The binder, a nanobody, covered a patch of strands and loops on an acyltransferase from Leptospira. This surface combined small and hydrophobic side chains, including several alanines and a tryptophan, with a few acidic and basic residues.

Target sequence: MGRLYLYGADGEIRIGNDCSINTNVVVGGSGGLISIGNDVLIGPNVVLRTADHGTELGELMRKQRHKRGTIIIEDDVWIASNVVVTKDVKISVGSVIAAGAVVTRDTEPYSVNAGIPAKKIGMRRK

Starting nanobody: QVQLQESGGGLVQAGGSLRLSCAASGSISGESIIGWYRQAPGKQREFVAISYEDNTQAAGSVKGRFTISRDNAKNTVYLQMNSLEPEDTAVYYCNVLPDYREYWGQGTQVTVSA

Backbone model:
């Protein structure tokens, strides 16, 4: 059973066809965009975070905008268990994200990524 | 359909070494992502080391002390742990991602005494 949490009135979650989203997947943030393509596999306990703290020095806190972000997960992506994806990340077509990784930067198409922070450790074979 | 069984854990004094093994019931190809993870009491399961083809990566806390390896002919994954510290005490789990499926072993306990 997956848990989807969209924070704020402006948020959007789009999910394509033939996706498998496992249990306890949390989509959280202050109204950002989550776009998930086709044929995507998302393992259990994955967190997709579209927001960050909005604290800039020199301005009143009440005037600072909530930082809103986008996460794009393209087609044929496989995200294993316990992965965290931070805002403004594109997980490119065909990417694999190994268990427990923290993805903070865009991935290359068809890359295999692991670790904290996630780094490319190879390319997918067909 | 792949079953993973870890072995080689136990009690060791700080500074000692252990080699963990993970036997798989199915074939492990060079294209499989294989890894070791650990979970200490009250903590979340954390990344230790991962291997994909000829490339490996280890967590910063164990870099230089732990080495992941594999023997694809024997369908076995290894973790060589040197210079063990009490903070390495945890249940160690093997993980394999062969064909868009994720498999975990049941774990083997490693206890490092001061």
């Amino acid at each position: 059973m997956g848990r989807l949490y969209l924070y704020g009135a402006d948020g959007e979650i789009r999910i394509g066809n033939d996706c498998s989203i496992n249990t306890n997947v949390v989509v959280g943030g202050s109204g950002g965009l989550i776009s998930i393509g086709n044929d995507v596999l998302i393992g259990p306990n994955v967190v997709l975070r579209t927001a960050d703290h909005g604290t800039e020095l020199g301005e009143l806190m009440r005037k600072q905008r909530h930082k809103r972000g986008t996460i794009i997960i393209e087609d044929d992506v496989w995200i294993a268990s316990n992965v965290v994806v931070t805002k403004d990340v594109k997980i490119s077509v065909g990417s694999v994200i190994a268990a427990g990784a923290v993805v903070t930067r865009d991935t290359e198409p068809y890359s295999v990524n692991a670790g904290i922070p996630a780094k490319k450790i190879g390319m997918r074979r067909k | 359909q792949v079953q993973l069984q870890e072995s080689g854990g136990g009690l060791v004094q700080a500074g000692g070494s252990l080699r963990l093994s993970c036997a798989a019931s199915g074939s492990i190809s060079g294209e499989s992502i294989i890894g070791w993870y650990r979970q200490a009491p009250g903590k979340q399961r954390e990344f230790v080391a991962i291997s994909y083809e000829d490339n490996t990566q280890a967590a910063g806390s164990v870099k230089g002390r732990f080495t992941i390896s594999r023997d694809n002919a024997k369908n076995t994954v290894y973790l060589q742990m040197n210079s063990l510290e009490p903070e390495d005490t945890a249940v160690y789990y093997c993980n394999v991602l062969p064909d868009y499926r994720e498999y975990w072993g049941q774990g083997t306990q490693v206890t490092v005494s001061a």

Residues are numbered sequentially along each chain, not by an antibody scheme. All structures and binding outcomes here were computed rather than measured, and reflect a model's assessment of the interface. Each round made one substitution in the incumbent, the best design up to that point.

## Round 1: E102S

E102S, in CDR3, underperformed the starting design by a wide margin in silico. Glu102 had rested against the target's Ala80 and Ser81, hydrogen bonding to both the backbone and side chain of Ser81. The serine variant could not be placed reliably on the target, perhaps because its side chain was too short to make those bonds.

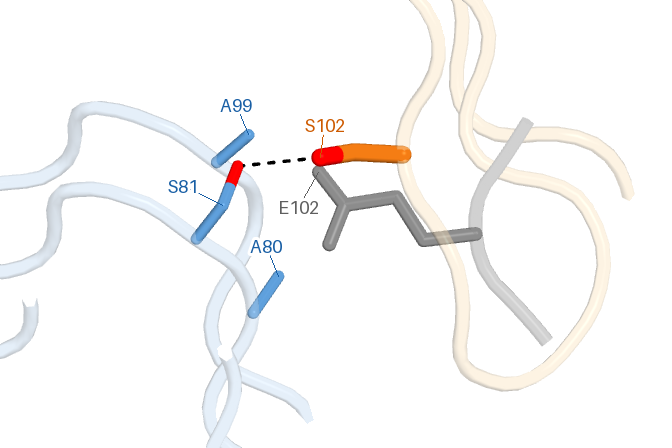
E102S near target Ala80, Ser81 and Ala99, with the old side chain in gray, the new one in orange and target residues in blue. Only one of the repeated predictions is pictured each time, with dashes for its possible hydrogen bonds; only those that persist from model to model count as bonds in the text.

## Round 2: Y100I

Predicted affinity fell with Y100I, also in CDR3. Tyr100 had lain against the target's Leu41, Trp78 and Arg124 and hydrogen bonded to that arginine. Isoleucine kept the hydrophobic character but lacked the reach and polar tip, a plausible cause of the loss, although the modelled complex was too uncertain to show it.

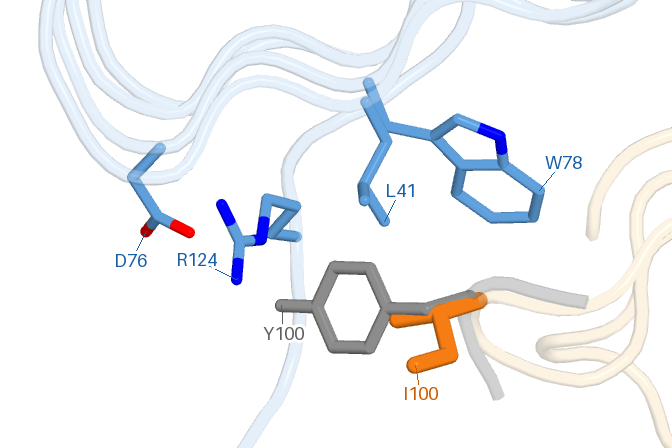
Y100I with target Leu41, Asp76, Trp78 and Arg124.

## Round 3: E53G

The CDR2 substitution E53G was predicted to be neutral and was not kept. Glu53 had formed a salt bridge with the target's Arg125, which glycine only grazed. Meanwhile, binder Leu97 gained contact with target Ala80 and Ala98. Either the salt bridge contributed little or the new packing offset its loss.

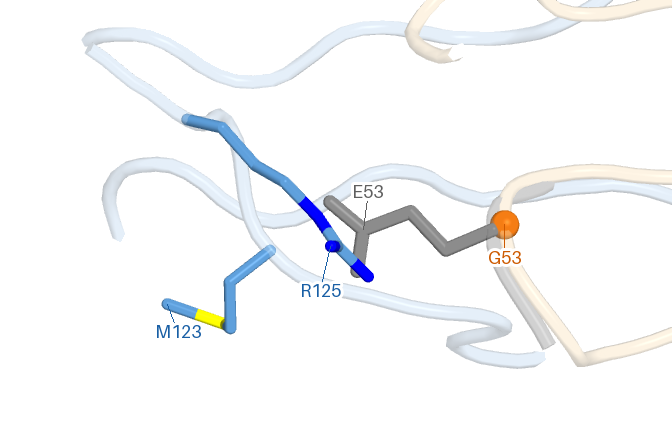
E53G beside target Met123 and Arg125.

## Round 4: Y52W

Y52W, in CDR2, was expected to hurt binding badly. Tyr52 had fitted against the target's Val112, Ile121, Gly122 and Met123, with a hydrogen bond to the Met123 backbone. Tryptophan gave no dependable binding arrangement. Its larger ring system probably could not reproduce both the fit and the bond geometry of tyrosine.

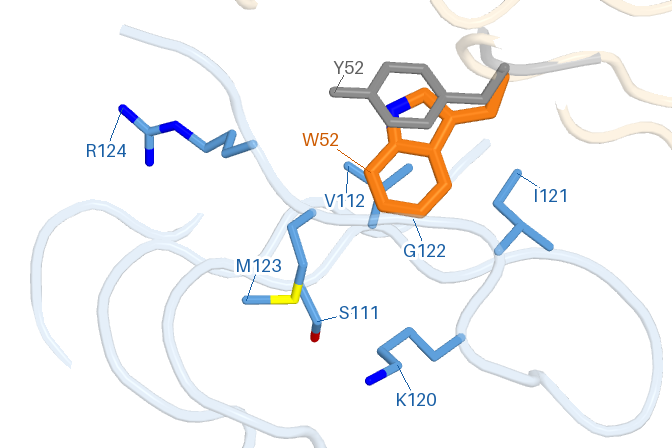
Y52W laid onto the earlier design's pose, among target Val112, Ile121, Gly122 and Met123.

## Round 5: Y100R

Y100R came out far ahead in the prediction and became the incumbent. Like tyrosine, Arg100 lay against the target's Leu41 and Trp78. It gave up the contacts with target Arg124, instead forming a salt bridge to Asp76 and a hydrogen bond to the Asp39 backbone. Binder Leu97 also picked up target Ala80 and Ala98.

Arginine appeared to suit this site because its long aliphatic stem could cover hydrophobic residues while its charged tip reached an acidic partner. The same Leu97 contacts had arisen in round 3 without a net gain, which pointed to the arginine's own interactions as the main cause.

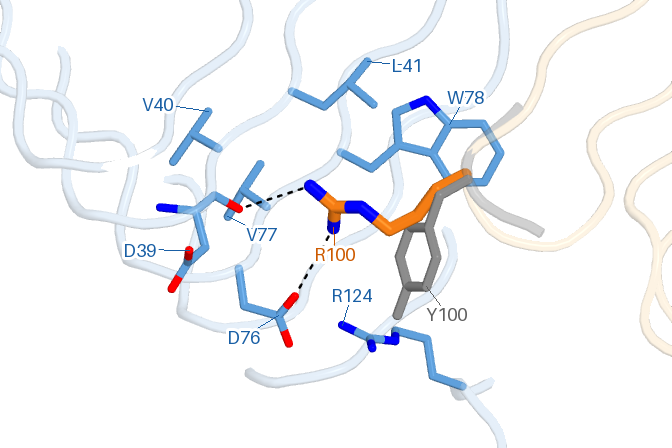
Y100R with target Asp39, Leu41, Asp76, Trp78 and Arg124.

## Round 6: Y52S

Against the new incumbent, Y52S was predicted to be strongly deleterious. Tyr52 had still been covering target Val112, Ile121 and Gly122 and bonding to the Met123 backbone, whereas the variant's placement was uncertain. A hydroxyl alone seemed insufficient without the ring to fill the space and carry it to its partner.

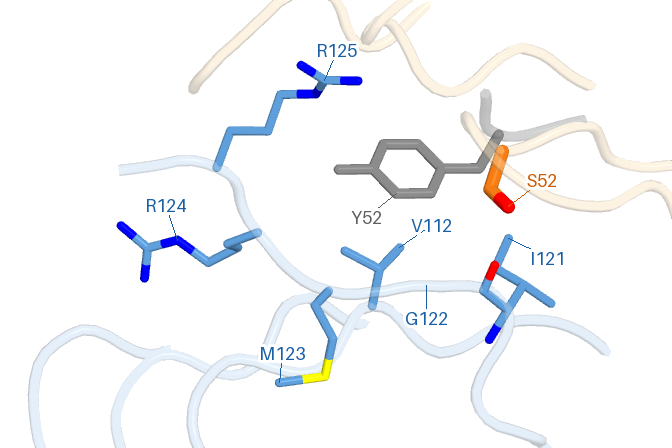
Y52S superimposed on the earlier design's pose, near target Val112, Ile121, Gly122 and Met123.

## Round 7: R100D

With R100D, predicted affinity dropped sharply. Aspartate lost arginine's links to target Asp76 and Asp39 and scarcely reached Leu41 and Trp78. Elsewhere, binder Ile33 gained contact with target Val96, while binder Leu97 lost target Ala98. A short, negative side chain was presumably a poor match for a site that favored length and positive charge.

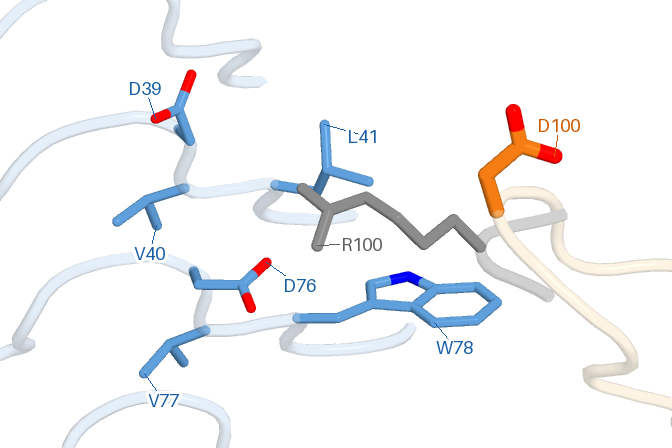
R100D facing target Asp39, Leu41, Asp76 and Trp78.

## Round 8: I33A

I33A, in CDR1, left predicted affinity about the same, and the incumbent stood. Ile33 had touched the target's Val112, whereas alanine made no lasting contact. Binder Arg100 also came near the like-charged target Arg124. The isoleucine's packing looked dispensable, possibly because binder Tyr52 also covered Val112.

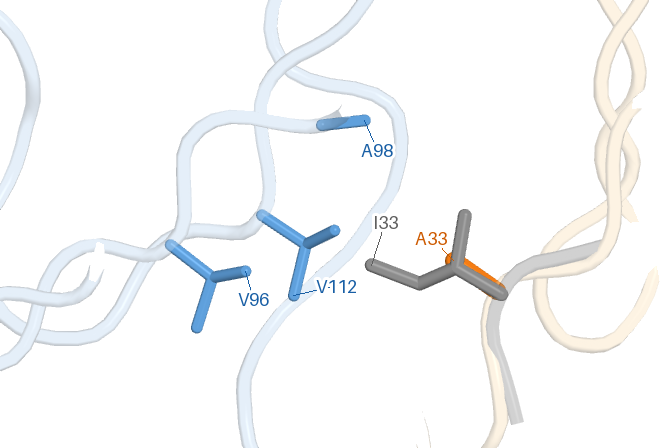
I33A near target Val96, Ala98 and Val112.

## Round 9: Y52E

Y52E came out far behind in the prediction. It removed the ring that had covered target Val112, Ile121 and Gly122, along with the hydroxyl suited to bonding the Met123 backbone, and no trustworthy complex emerged. Placing a carboxylate against this largely nonpolar patch was likely costly.

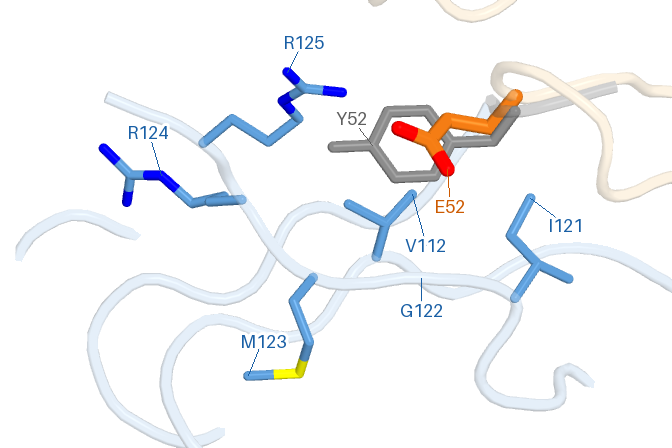
Y52E with target Val112, Ile121, Gly122 and Met123.

## Round 10: Q57D

The CDR2 substitution Q57D outperformed the incumbent in silico and was carried forward alongside Y100R. Gln57 had leaned on the target's Ile121, but Asp57 instead lay against target Lys119 and formed a salt bridge with it. Binder Ile50 took up contact with Ile121. The gain plausibly came from adding a charge pair while keeping that hydrophobic target residue covered.

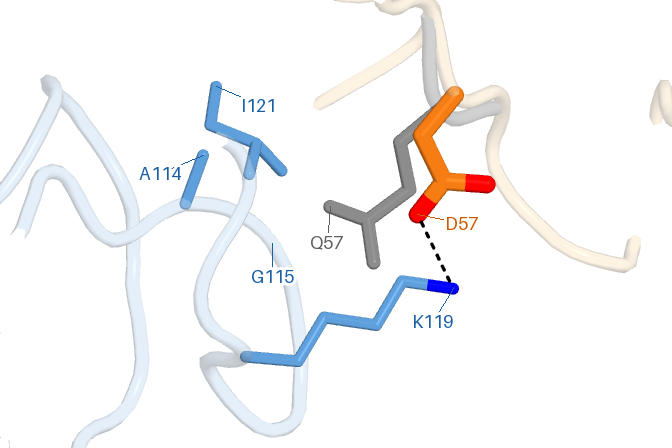
Q57D beside target Ala114, Gly115, Lys119 and Ile121.

## Round 11: R100G

R100G was expected to hurt binding severely. Removing the side chain eliminated the salt bridge to target Asp76 and the bond to the Asp39 backbone, leaving only glancing contact with Leu41 and Trp78. Binder Ile33 again reached target Val96, without rescuing the design. Since glycine introduced no charge, losing arginine's interactions could probably explain much of round 7 as well.

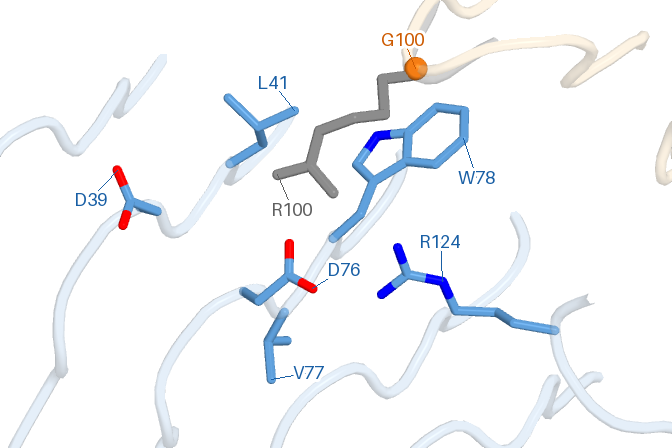
R100G with target Asp39, Leu41, Asp76 and Trp78.

## Round 12: Y52L

Y52L underperformed the incumbent in silico. Leucine preserved the packing against target Val112, Ile121 and Gly122 but lost both the contact with Met123 and the bond to its backbone. The setback was smaller than those from tryptophan, serine or glutamate. This suggested that a hydrophobic side chain of suitable size did part of the job, while tyrosine added useful reach and a hydrogen bond.

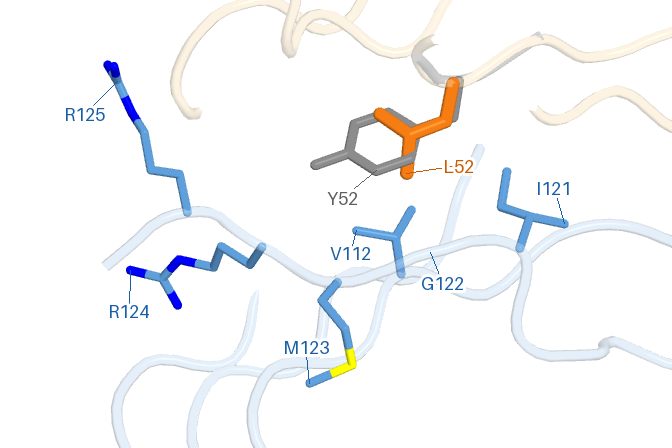
Y52L against target Val112, Ile121, Gly122 and Met123.

## Round 13: N95D

Predicted affinity fell steeply with N95D, in CDR3. Both asparagine and aspartate only brushed the target's Ala99, so direct contacts did not explain the result. Elsewhere, binder Asp57 lost its packing against target Lys119, and binder Leu97 lost target Ala98. The new charge may have disturbed the base of CDR3.

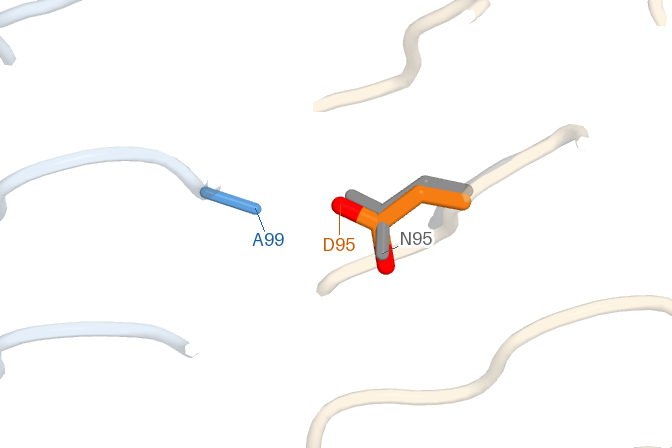
N95D near target Ala99.

## Round 14: E31Q

E31Q, in CDR1, made no appreciable difference in the prediction and was not adopted. Glutamine rested against the target's Arg125 as glutamate had, so a negative charge seemed unnecessary here. Together with round 3, this suggested that neither acidic binder residue near Arg125 was individually important.

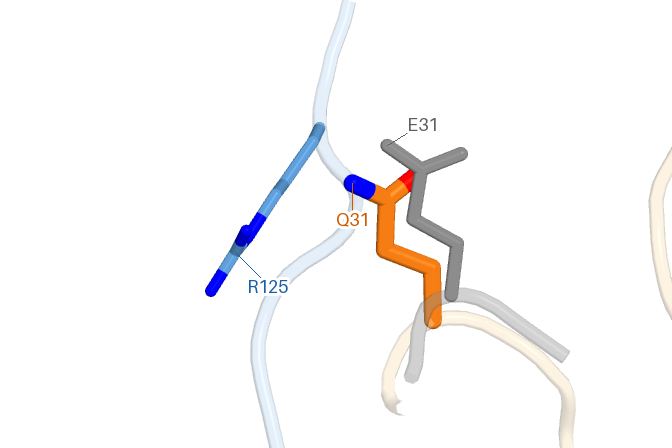
E31Q alongside target Arg125.

## Round 15: D57G

D57G was predicted to be deleterious. Aspartate's packing and salt bridge with the target's Lys119 disappeared, and glycine found no stable partner. The result supported the view that this charge pair contributed to the gain in round 10, though added backbone flexibility could also have mattered.

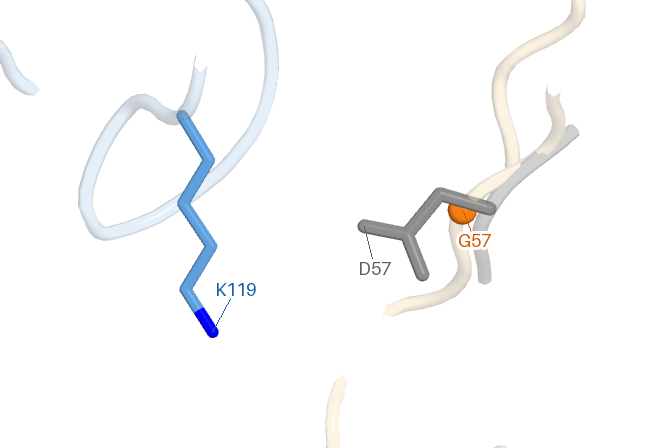
D57G beside target Lys119.

## Round 16: P98Q

Predicted affinity rose with P98Q, in CDR3, and the substitution was kept. Proline and glutamine each made only marginal contact with the target's Trp78, and binder Arg100 lost its packing against that residue. The contacts did not account for the improvement. Replacing proline may have allowed the loop a more favorable shape.

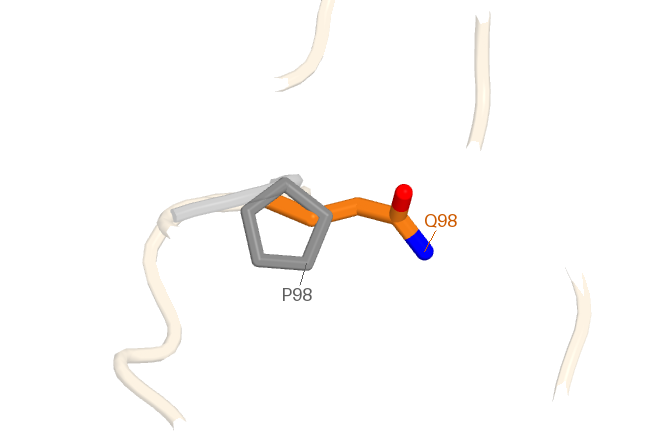
P98Q, with no target residue close enough to be drawn.

## The final design

The best design overall carried Q57D, P98Q and Y100R. It came out far ahead of the starting nanobody in the prediction, with a confidently modelled interface.

Final sequence: QVQLQESGGGLVQAGGSLRLSCAASGSISGESIIGWYRQAPGKQREFVAISYEDNTDAAGSVKGRFTISRDNAKNTVYLQMNSLEPEDTAVYYCNVLQDRREYWGQGTQVTVSA

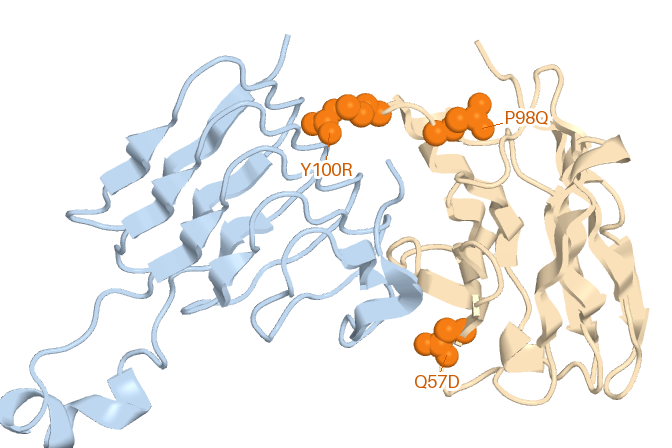
The whole final complex, with the target in pale blue, the binder in pale orange and the side chains changed by Q57D, P98Q and Y100R as orange spheres.

## What the predictions favored

The predictions favored three main anchors on the binder. Position 52 did best with tyrosine, which covered the target from Val112 across to Ile121, Gly122 and Met123 and bonded to the backbone. Position 100 did best with arginine, long enough to lie along target Leu41 and reach Asp76 and the Asp39 backbone. At position 102, glutamate bonded to target Ser81 was much preferred to serine, the only alternative tried.

Aspartate at binder position 57, paired with target Lys119, gave a further predicted gain, as did glutamine at 98 for less clear reasons. Binder Tyr37, Phe47, Ile50, Asn55, Leu97 and Trp104 also contacted the target in the final model, but their importance went untested. Binder positions 31, 33 and 53 each tolerated the one substitution tried.

The predictions argued against replacing the binder's Tyr52, especially with a bulkier, much smaller or charged residue. They also disfavored short or acidic side chains at 100, shortening 102 to serine, removing the side chain at 57, and placing aspartate at 95, even though that last position hardly met the target.